# Designing a minibinder for a DUF2442 protein, change by change

A histidine sits in a surface loop of a DUF2442 domain-containing protein from Rhodoplanes serenus, near a phenylalanine and several acidic residues. This surface is the target for an 84-residue minibinder. None of these binders has been made or assayed, and every structure and outcome is computed.

Target sequence: MTAGTLHIVAAEPVLHGVLKLTWDDGYEGIVDLRGIMAHGDIFTPLRDPASFKTVHVSPFGHSIYWGEEGDETVDFGCDRLRDLAEQQAALLARAS

Starting binder: GALPRIRFRVPGEPDPRLIAANLAVIREVLERAEAAAPGLTFELRPSVERGREFVVTLTVLEGTDVDYLVATLKREARRRLKAQ

Structure prediction before any mutation:
């Protein structure tokens, strides 16, 4: 059992650069990656809308990823994604 | 800032015999990054995820572009893991 780590069970692209993610504790969150994917050629696969839609959840939900396996795979870990989802939700709540 | 956690996914089938070797490669990548970025330190944990992923906690200076840094480190680690 992996105590204290929440894994991703679903990833749904809702806009180019924006995902709805579900974690195994039942939390659903929106993660906006547009600011992140604008910097560096490492994130080039995310900038193409068709490529962005091919997002996969890793076999045990530790990450989401794009592309084939290899050194050019782009991925984000489940911990970082949860932090982003909660941060972005908190910012939206303050702005409203 | 936040303390980012990163996960290195090792491609291919899990092989418990390679855990130590893969860990050494990842540690070397992180040590080189630490030397190049004075505000950067790391803590690398042994994988318990069936030998497929390793967990690293980074401490970085405020204002660091964490997601770019992490993506760069992952690419370098994957490149070296592929070469072994």
């Amino acid at each position: 059992m992996t105590a204290g780590t929440l894994h991703i069970v679903a990833a749904e692209p809702v806009l180019h650069g924006v995902l709805k993610l579900t974690w195994d504790d039942g939390y659903e969150g929106i993660v906006d990656l547009r600011g992140i994917m604008a910097h560096g050629d490492i994130f080039t696969p995310l900038r193409d809308p068709a490529s962005f839609k091919t997002v996969h959840v890793s076999p045990f939900g530790h990450s989401i990823y794009w592309g084939e396996e290899g050194d050019e795979t782009v991925d984000f870990g489940c911990d970082r994604l949860r932090d982003l989802a909660e941060q972005q939700a908190a910012l939206l709540a303050r702005a409203s | 800032g936040a303390l980012p956690r990163i996960r290195f996914r090792v491609p291919g089938e899990p092989d418990p015999r390679l855990i130590a070797a893969n860990l050494a490669v990842i540690r070397e990548v992180l040590e080189r990054a630490e030397a190049a970025a004075p505000g950067l330190t790391f803590e690398l944990r042994p994988s318990v995820e069936r030998g497929r992923e390793f967990v690293v906690t980074l401490t970085v200076l405020e204002g660091t572009d964490v997601d770019y840094l992490v993506a760069t480190l992952k690419r370098e680690a994957r490149r070296r893991l592929k070469a072994q």

At the start, the binder's second helix rests against target I36, I42 and F43 and forms salt bridges with target E72, D75 and R80. Binder E53 hydrogen-bonds to the histidine, target H62. Changes always refer to the binder, and each candidate is compared with the current lead, initially the starting design.

## V48→E

What does an acid do in this binder loop?

Result: The candidate ranks higher and becomes the current lead. Neither valine nor glutamate keeps a steady hold on the target. The binder shifts position, but no direct contact at 48 explains the gain.

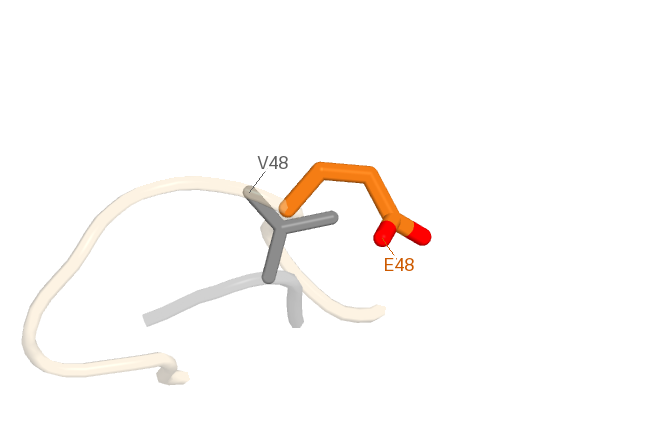
V48→E, with no target residue near enough to draw; close-ups show old side chains in gray, new ones in orange and target residues in blue. Dashes in these pictures mark polar contacts in a single prediction; a bond that most other predictions lack is treated as absent in the text.

## R9→K, D67→T and K74→H

How do swaps at three charged positions fare?

Result: The calculation strongly disfavors them. In the lead, R9 on the first strand touches target H62, while the second helix's D67 and K74 pair with target R80 and D75. The candidate cannot be placed reliably, perhaps because threonine and histidine cannot replace those charge pairs.

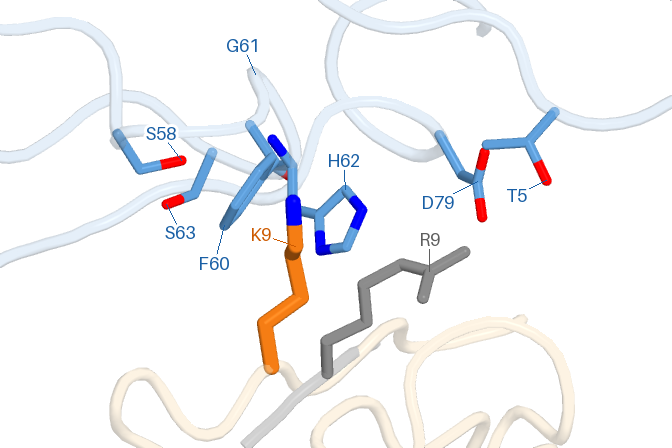
R9→K laid onto the earlier pose, near target F60, H62 and D79.

## E49→D and R50→Y

Can the loop take a shorter acid and an aromatic ring?

Result: The pair comes out behind in the prediction. E49 hydrogen-bonds to target T5, whereas aspartate only grazes target H62. Tyrosine keeps neither R50's contact with target F60 nor its backbone hydrogen bond to H62. The binder moves, and new contacts elsewhere apparently fail to compensate.

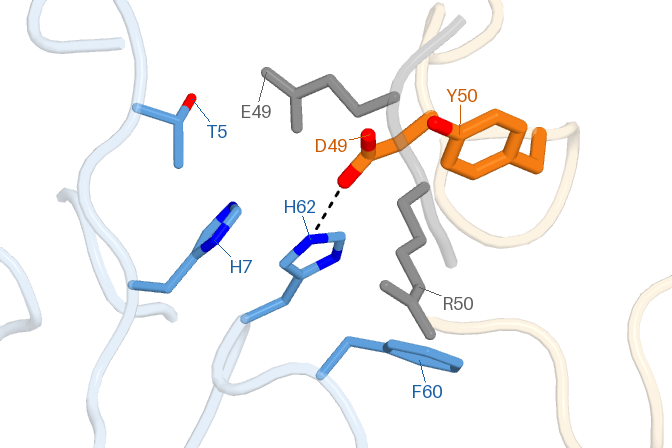
E49→D and R50→Y with target T5, H7, F60 and H62.

## P4→E, R7→Y and Q in place of R75

What follows from P4→E and R7→Y on the first strand, with R75→Q on the second helix?

Result: The calculation favors the trio, and all three carry forward. Position 7 trades a salt bridge with target D79 for a ring against target H62. E4 now brushes D79, and Q75 keeps the contact with target I42. As the binder resettles, its R5 takes over D79 and its R9 pairs with target E69 and E72. That redistribution of charge may explain the gain, though no change is isolated.

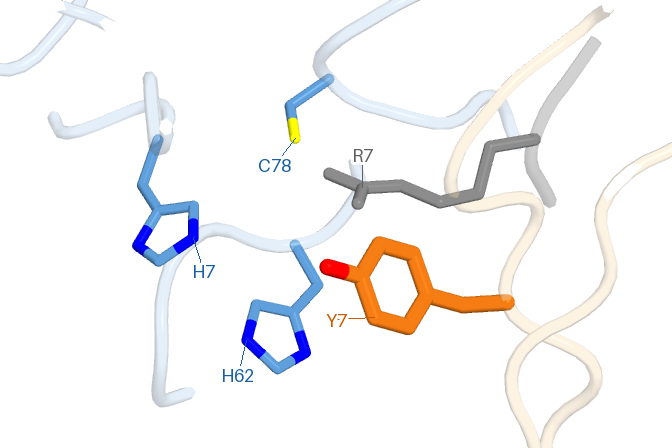
R7→Y, with the old binder laid onto the new pose, beside target H7, H62 and C78.

## Y7→I, E13→P and E28→R

How does a branched side chain at 7 fare alongside two surface swaps?

Result: The candidate ranks much lower. Isoleucine still touches target H62, and neither loop position 13 nor position 28 in the first helix engages the target before or after. The contacts leave the drop unexplained.

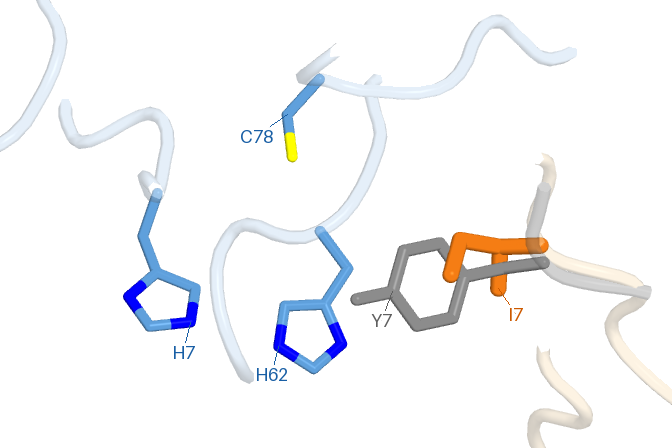
Y7→I among target H7, H62 and C78.

## R5→K, R9→Y and K82→F

What happens with lysine at 5 and rings at 9 and 82?

Result: These changes are predicted to weaken binding sharply. K5 loses the salt bridge to target D79. Y9 meets target P59 and F60 and hydrogen-bonds to E69, but gives up the bridges to E69 and E72. F82, late in the second helix, swaps a bridge to target D71 for contact with G70. Rings seem poor substitutes for charge on this acidic surface.

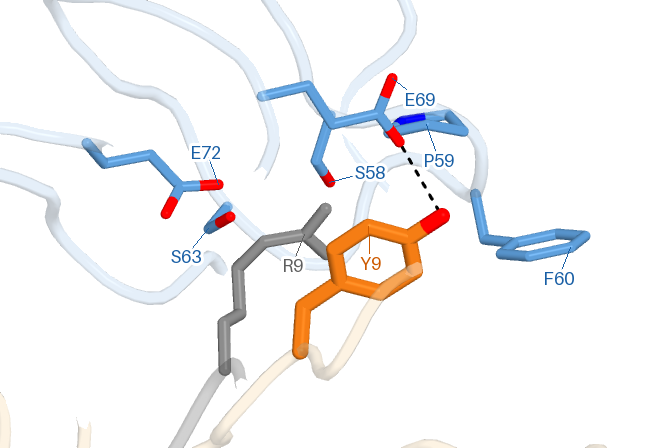
R9→Y near target P59, F60, E69 and E72.

## P11→Q and Q75→L

What about a loop glutamine and a helix leucine?

Result: The prediction puts them far behind. Q11 lies closer against target G70 than proline does, and L75 still touches target I42. However, binder G12 loses its backbone hydrogen bond to G70. Proline's rigidity may help position that loop, although the leucine could also be responsible.

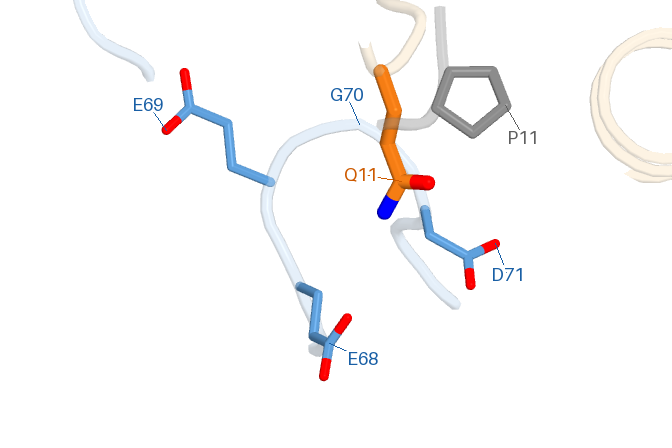
P11→Q, with the old binder laid onto the new pose, near target E69, G70 and D71.

## R5→Q, R9→F and E53→D

How do two neutral residues and a shorter acid perform on the strands?

Result: The candidate ranks lower. All three positions disengage, giving up the salt bridges to target D79, E69 and E72 and E53's hydrogen bond to target H62. The binder shifts, and its R50 regains target F60 and H62, which may soften the loss.

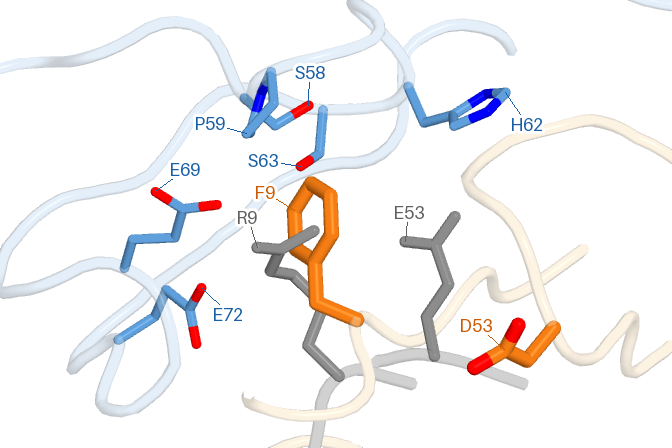
R9→F and E53→D with target H62, E69 and E72.

## R9→N, A71→W and Q75→W

Is there room for two tryptophans on the second helix, with asparagine at 9?

Result: This combination is heavily disfavored by the calculation, and no dependable binding arrangement emerges. In the lead, little A71 nestles against target I42 and F43, with Q75 also on I42. Tryptophans may crowd that patch, while asparagine lacks the charge R9 offers target E69 and E72.

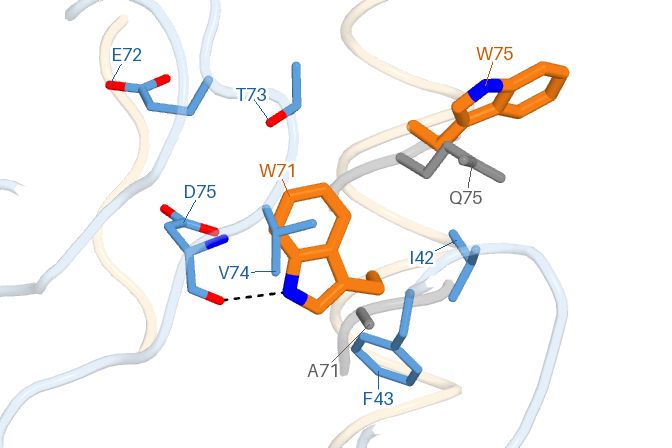
A71→W and Q75→W near target I42, F43 and D75.

## Y7→F, Q75→R and R78→N

What if the helix's arginine moves from 78 to 75 and Y7 drops its hydroxyl?

Result: The candidate falls well behind in the prediction. F7 still meets target H62, and R75 still meets target I42. N78 only skims target G70 and E72, losing R78's salt bridge to target D75. That is a plausible cause, as is the loss of binder G12's backbone bond to G70.

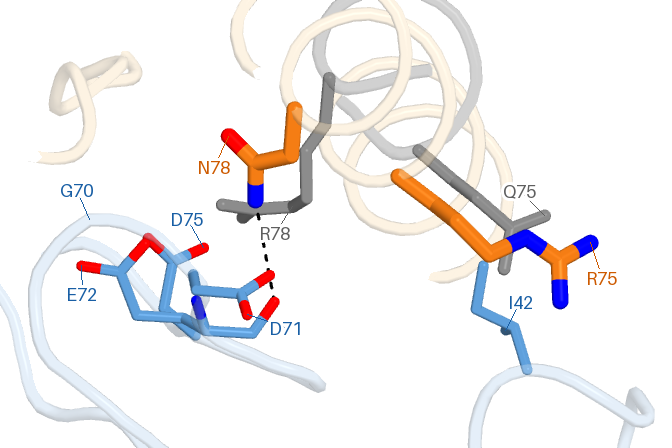
R78→N and Q75→R with target I42, G70, E72 and D75.

## R9→I

What does a hydrophobic residue at 9 do on its own?

Result: It is predicted to weaken binding greatly. The salt bridges to target E69 and E72 give way to glancing contacts with target S63, E72 and D75. This single change isolates R9's importance, and suggests that the acidic pocket wants a long, positive side chain.

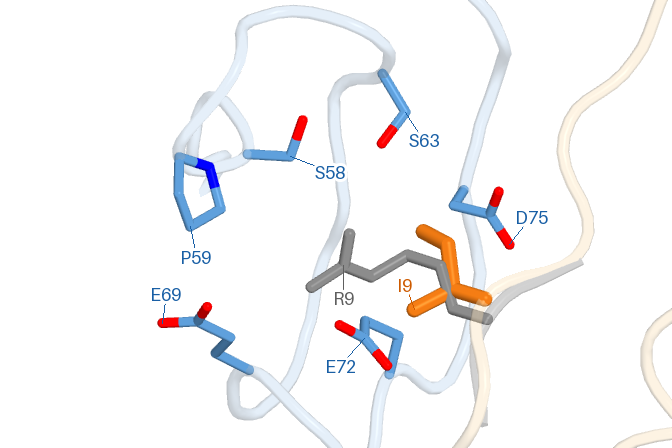
R9→I near target S63, E69, E72 and D75.

## L44→V and K82→R

Do two conservative swaps register?

Result: They come out ahead in the prediction and join the current lead. Position 44, on the second strand, stays clear of the target, and R82 preserves lysine's bridge to target D71. Elsewhere, binder E48 gains contact with target F60 and H62, and binder E49 with target P59. A better seated loop may be the benefit, but neither change can be credited alone.

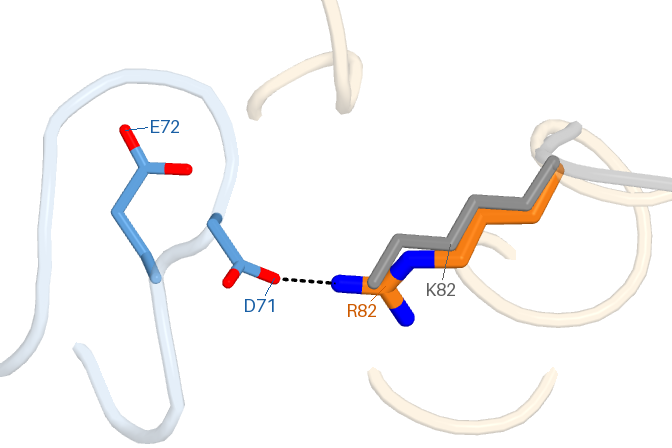
K82→R beside target D71 and E72.

## R45→Y, E48→D and E49→S

How do shorter loop residues and a second-strand tyrosine fare?

Result: The candidate ranks about level, so the lead stays. Position 45 remains off the interface. D48 loses target F60 and H62, and S49 loses target P59 and F60. Serine also removes an acid from beside target E69, and relief of that repulsion may offset the lost contacts.

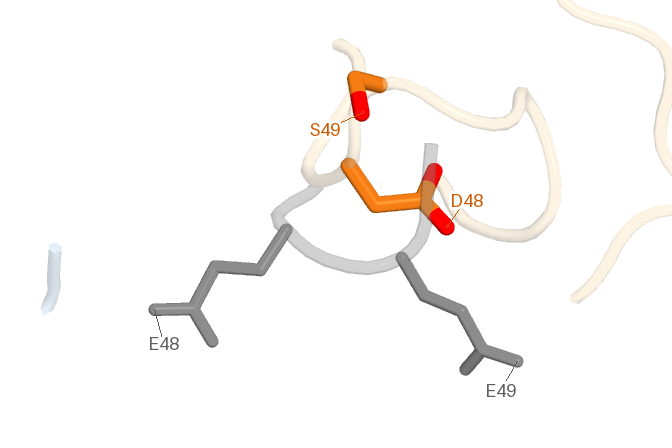
E48→D and E49→S, with the old binder laid onto the new pose and no target residue near enough to draw.

## Y7→F, D67→F and R78→A

What happens when three polar side chains turn nonpolar?

Result: The calculation disfavors this by a wide margin. F7 keeps target H62, and F67 spreads across target I36, F76, R80, L81 and L84. But D67's bridge to R80 is gone, as are R78's bridge to target D75 and its hydrogen bond to the T73 backbone. The extra hydrophobic contact apparently cannot repay those losses.

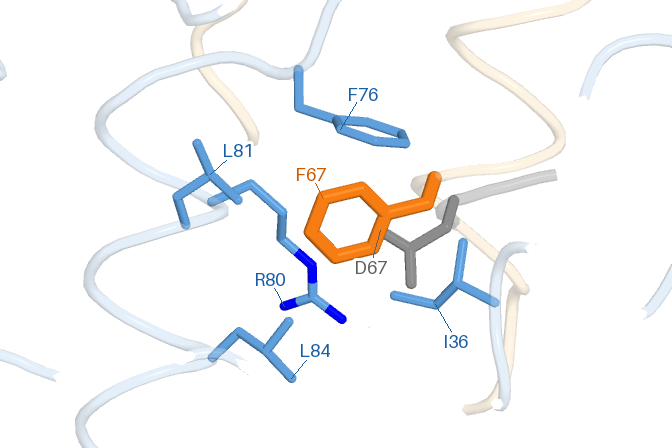
D67→F among target I36, F76, R80, L81 and L84.

## I6→T, T57→I and V60→I

What comes of three swaps among branched strand residues?

Result: They are predicted to strengthen binding and enter the current lead. T6 newly brushes target G77, while binder positions 57 and 60 make no steady target contact before or after. Binder E4 no longer sits near the like charge of target D83, but binder K74 loses a hydrogen bond to the target D75 backbone. The contacts offer no clear explanation.

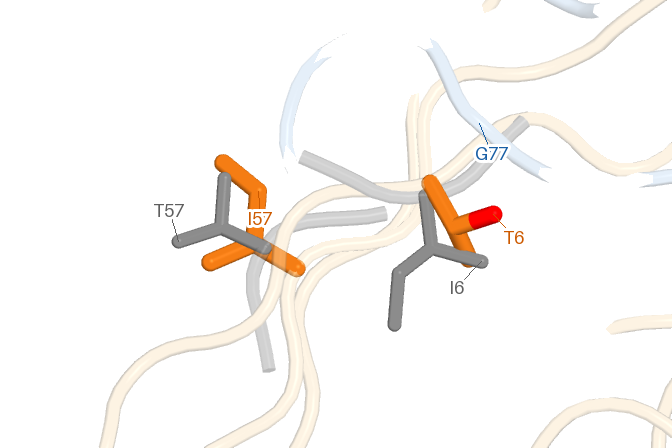
I6→T and T57→I with target G77.

## R52→N, Y68→M and K74→Y

How does the binder respond to a loop asparagine and two helix swaps?

Result: It ranks far lower. M68 sits more snugly against target G40 and F43 than tyrosine does. However, N52 loses the bridge to target E69, and Y74 touches target D75 without pairing with its charge. The binder shifts and its R9 releases target E72, so lost charge pairing is a likely cause.

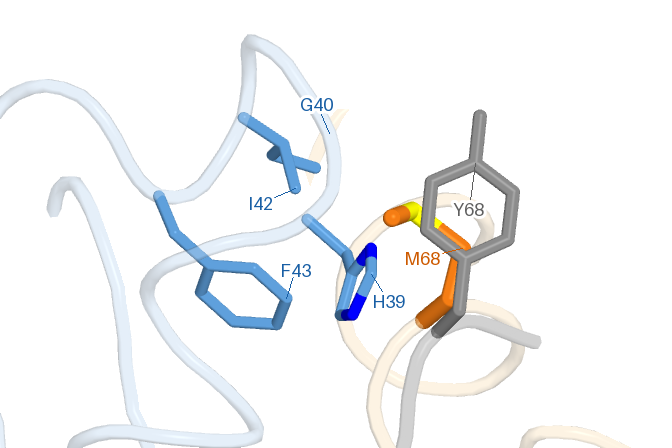
Y68→M near target H39, G40, I42 and F43.

## E4→R and R9→F

What if the first strand gains an arginine at 4 and loses one at 9?

Result: The pair lands far behind in the prediction. E4 rests against target R80, where R4 brings like charges together. F9 drops the bridge to target E72 and finds no steady partner. Both plausibly contribute as the binder moves and its R5, Y7 and G12 lose their holds.

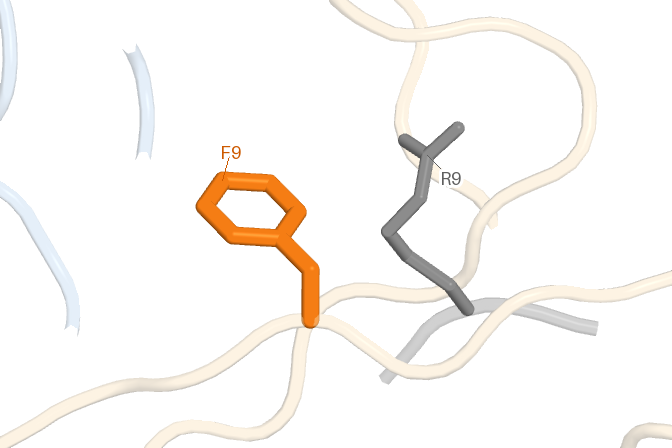
R9→F, with the old binder laid onto the new pose and no target residue near enough to draw.

## Y7→S, E48→V and A71→G

What do three smaller side chains do?

Result: They are predicted to weaken binding substantially. S7 and V48 only graze target H62, which also loses its hydrogen bond from E48. G71 keeps just a faint contact with target I42, where alanine meets both I42 and F43. The interface probably becomes too loosely filled at both patches.

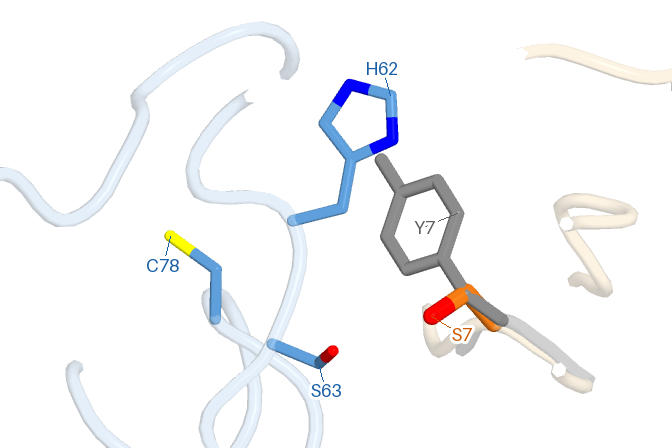
Y7→S near target H62, S63 and C78.

## R9→H, P11→T and Y68→P

What about histidine at 9, threonine at 11 and proline in the second helix?

Result: The calculation strongly disfavors the set. H9 exchanges the bridge to target E72 for a slight touch on target D79, and T11 loses a light contact with target G70. P68 sits closer to target G40 and F43, but proline can distort a helix. The binder shifts, and its E4, R5 and Y7 lose their partners.

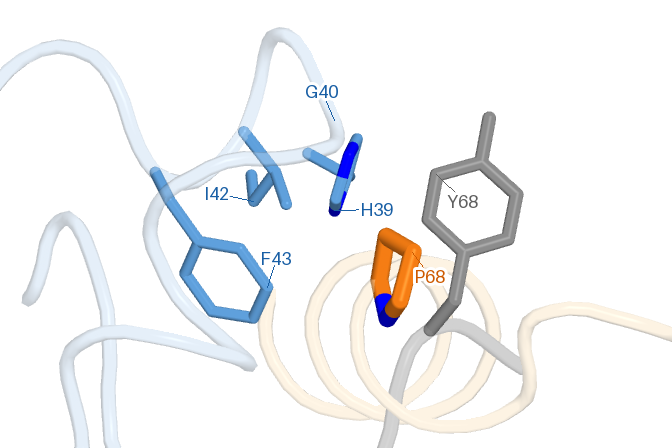
Y68→P beside target H39, G40, I42 and F43.

## The overall best design

The best design is the lead formed by I6→T, T57→I and V60→I. It also carries V48→E, P4→E, R7→Y, R75→Q, L44→V and K82→R. It ranks far above the start, and its interface is predicted with confidence.

Final binder: GALERTYFRVPGEPDPRLIAANLAVIREVLERAEAAAPGLTFEVRPSEERGREFVVILTILEGTDVDYLVATLKQEARRRLRAQ

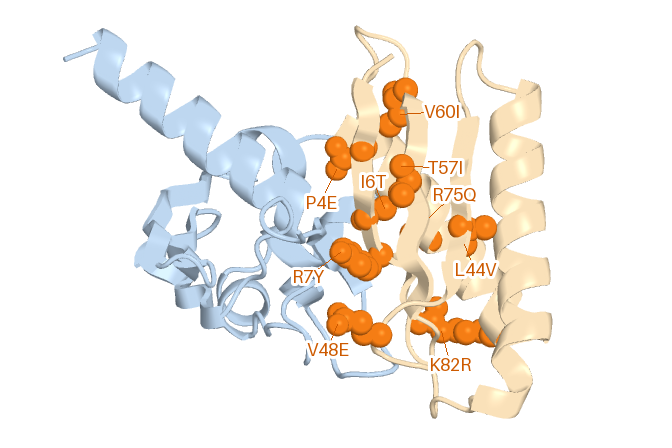
The final complex, with the target pale blue, the binder pale orange and side chains that differ from the start as orange spheres.

## What this target wants from a binder

The predictions chiefly favor long, positive side chains facing the target's acids: binder R5 at D79, R9 at E72, R52 at E69, K74 and R78 at D75, and R82 at D71. The evidence is clearest for R9, since the other positions change only in combination. Target R80 suits acidic neighbors, binder D67 and E4.

Around target H62, the favored arrangement is a tyrosine at binder position 7 with hydrogen-bonding glutamates at 48 and 53, although the loop at 48 and 49 shows some tolerance. The hydrophobic patch at target I42 and F43 suits a compact alanine at binder 71, with Q75 alongside. Binder G12 adds a backbone hydrogen bond to target G70, possibly supported by binder P11.

The predictions argue against trading salt bridges for hydrophobic contact, placing a positive charge beside target R80, or putting tryptophan or glycine at binder 71. A side chain that touches more of the target does not necessarily make a design rank higher.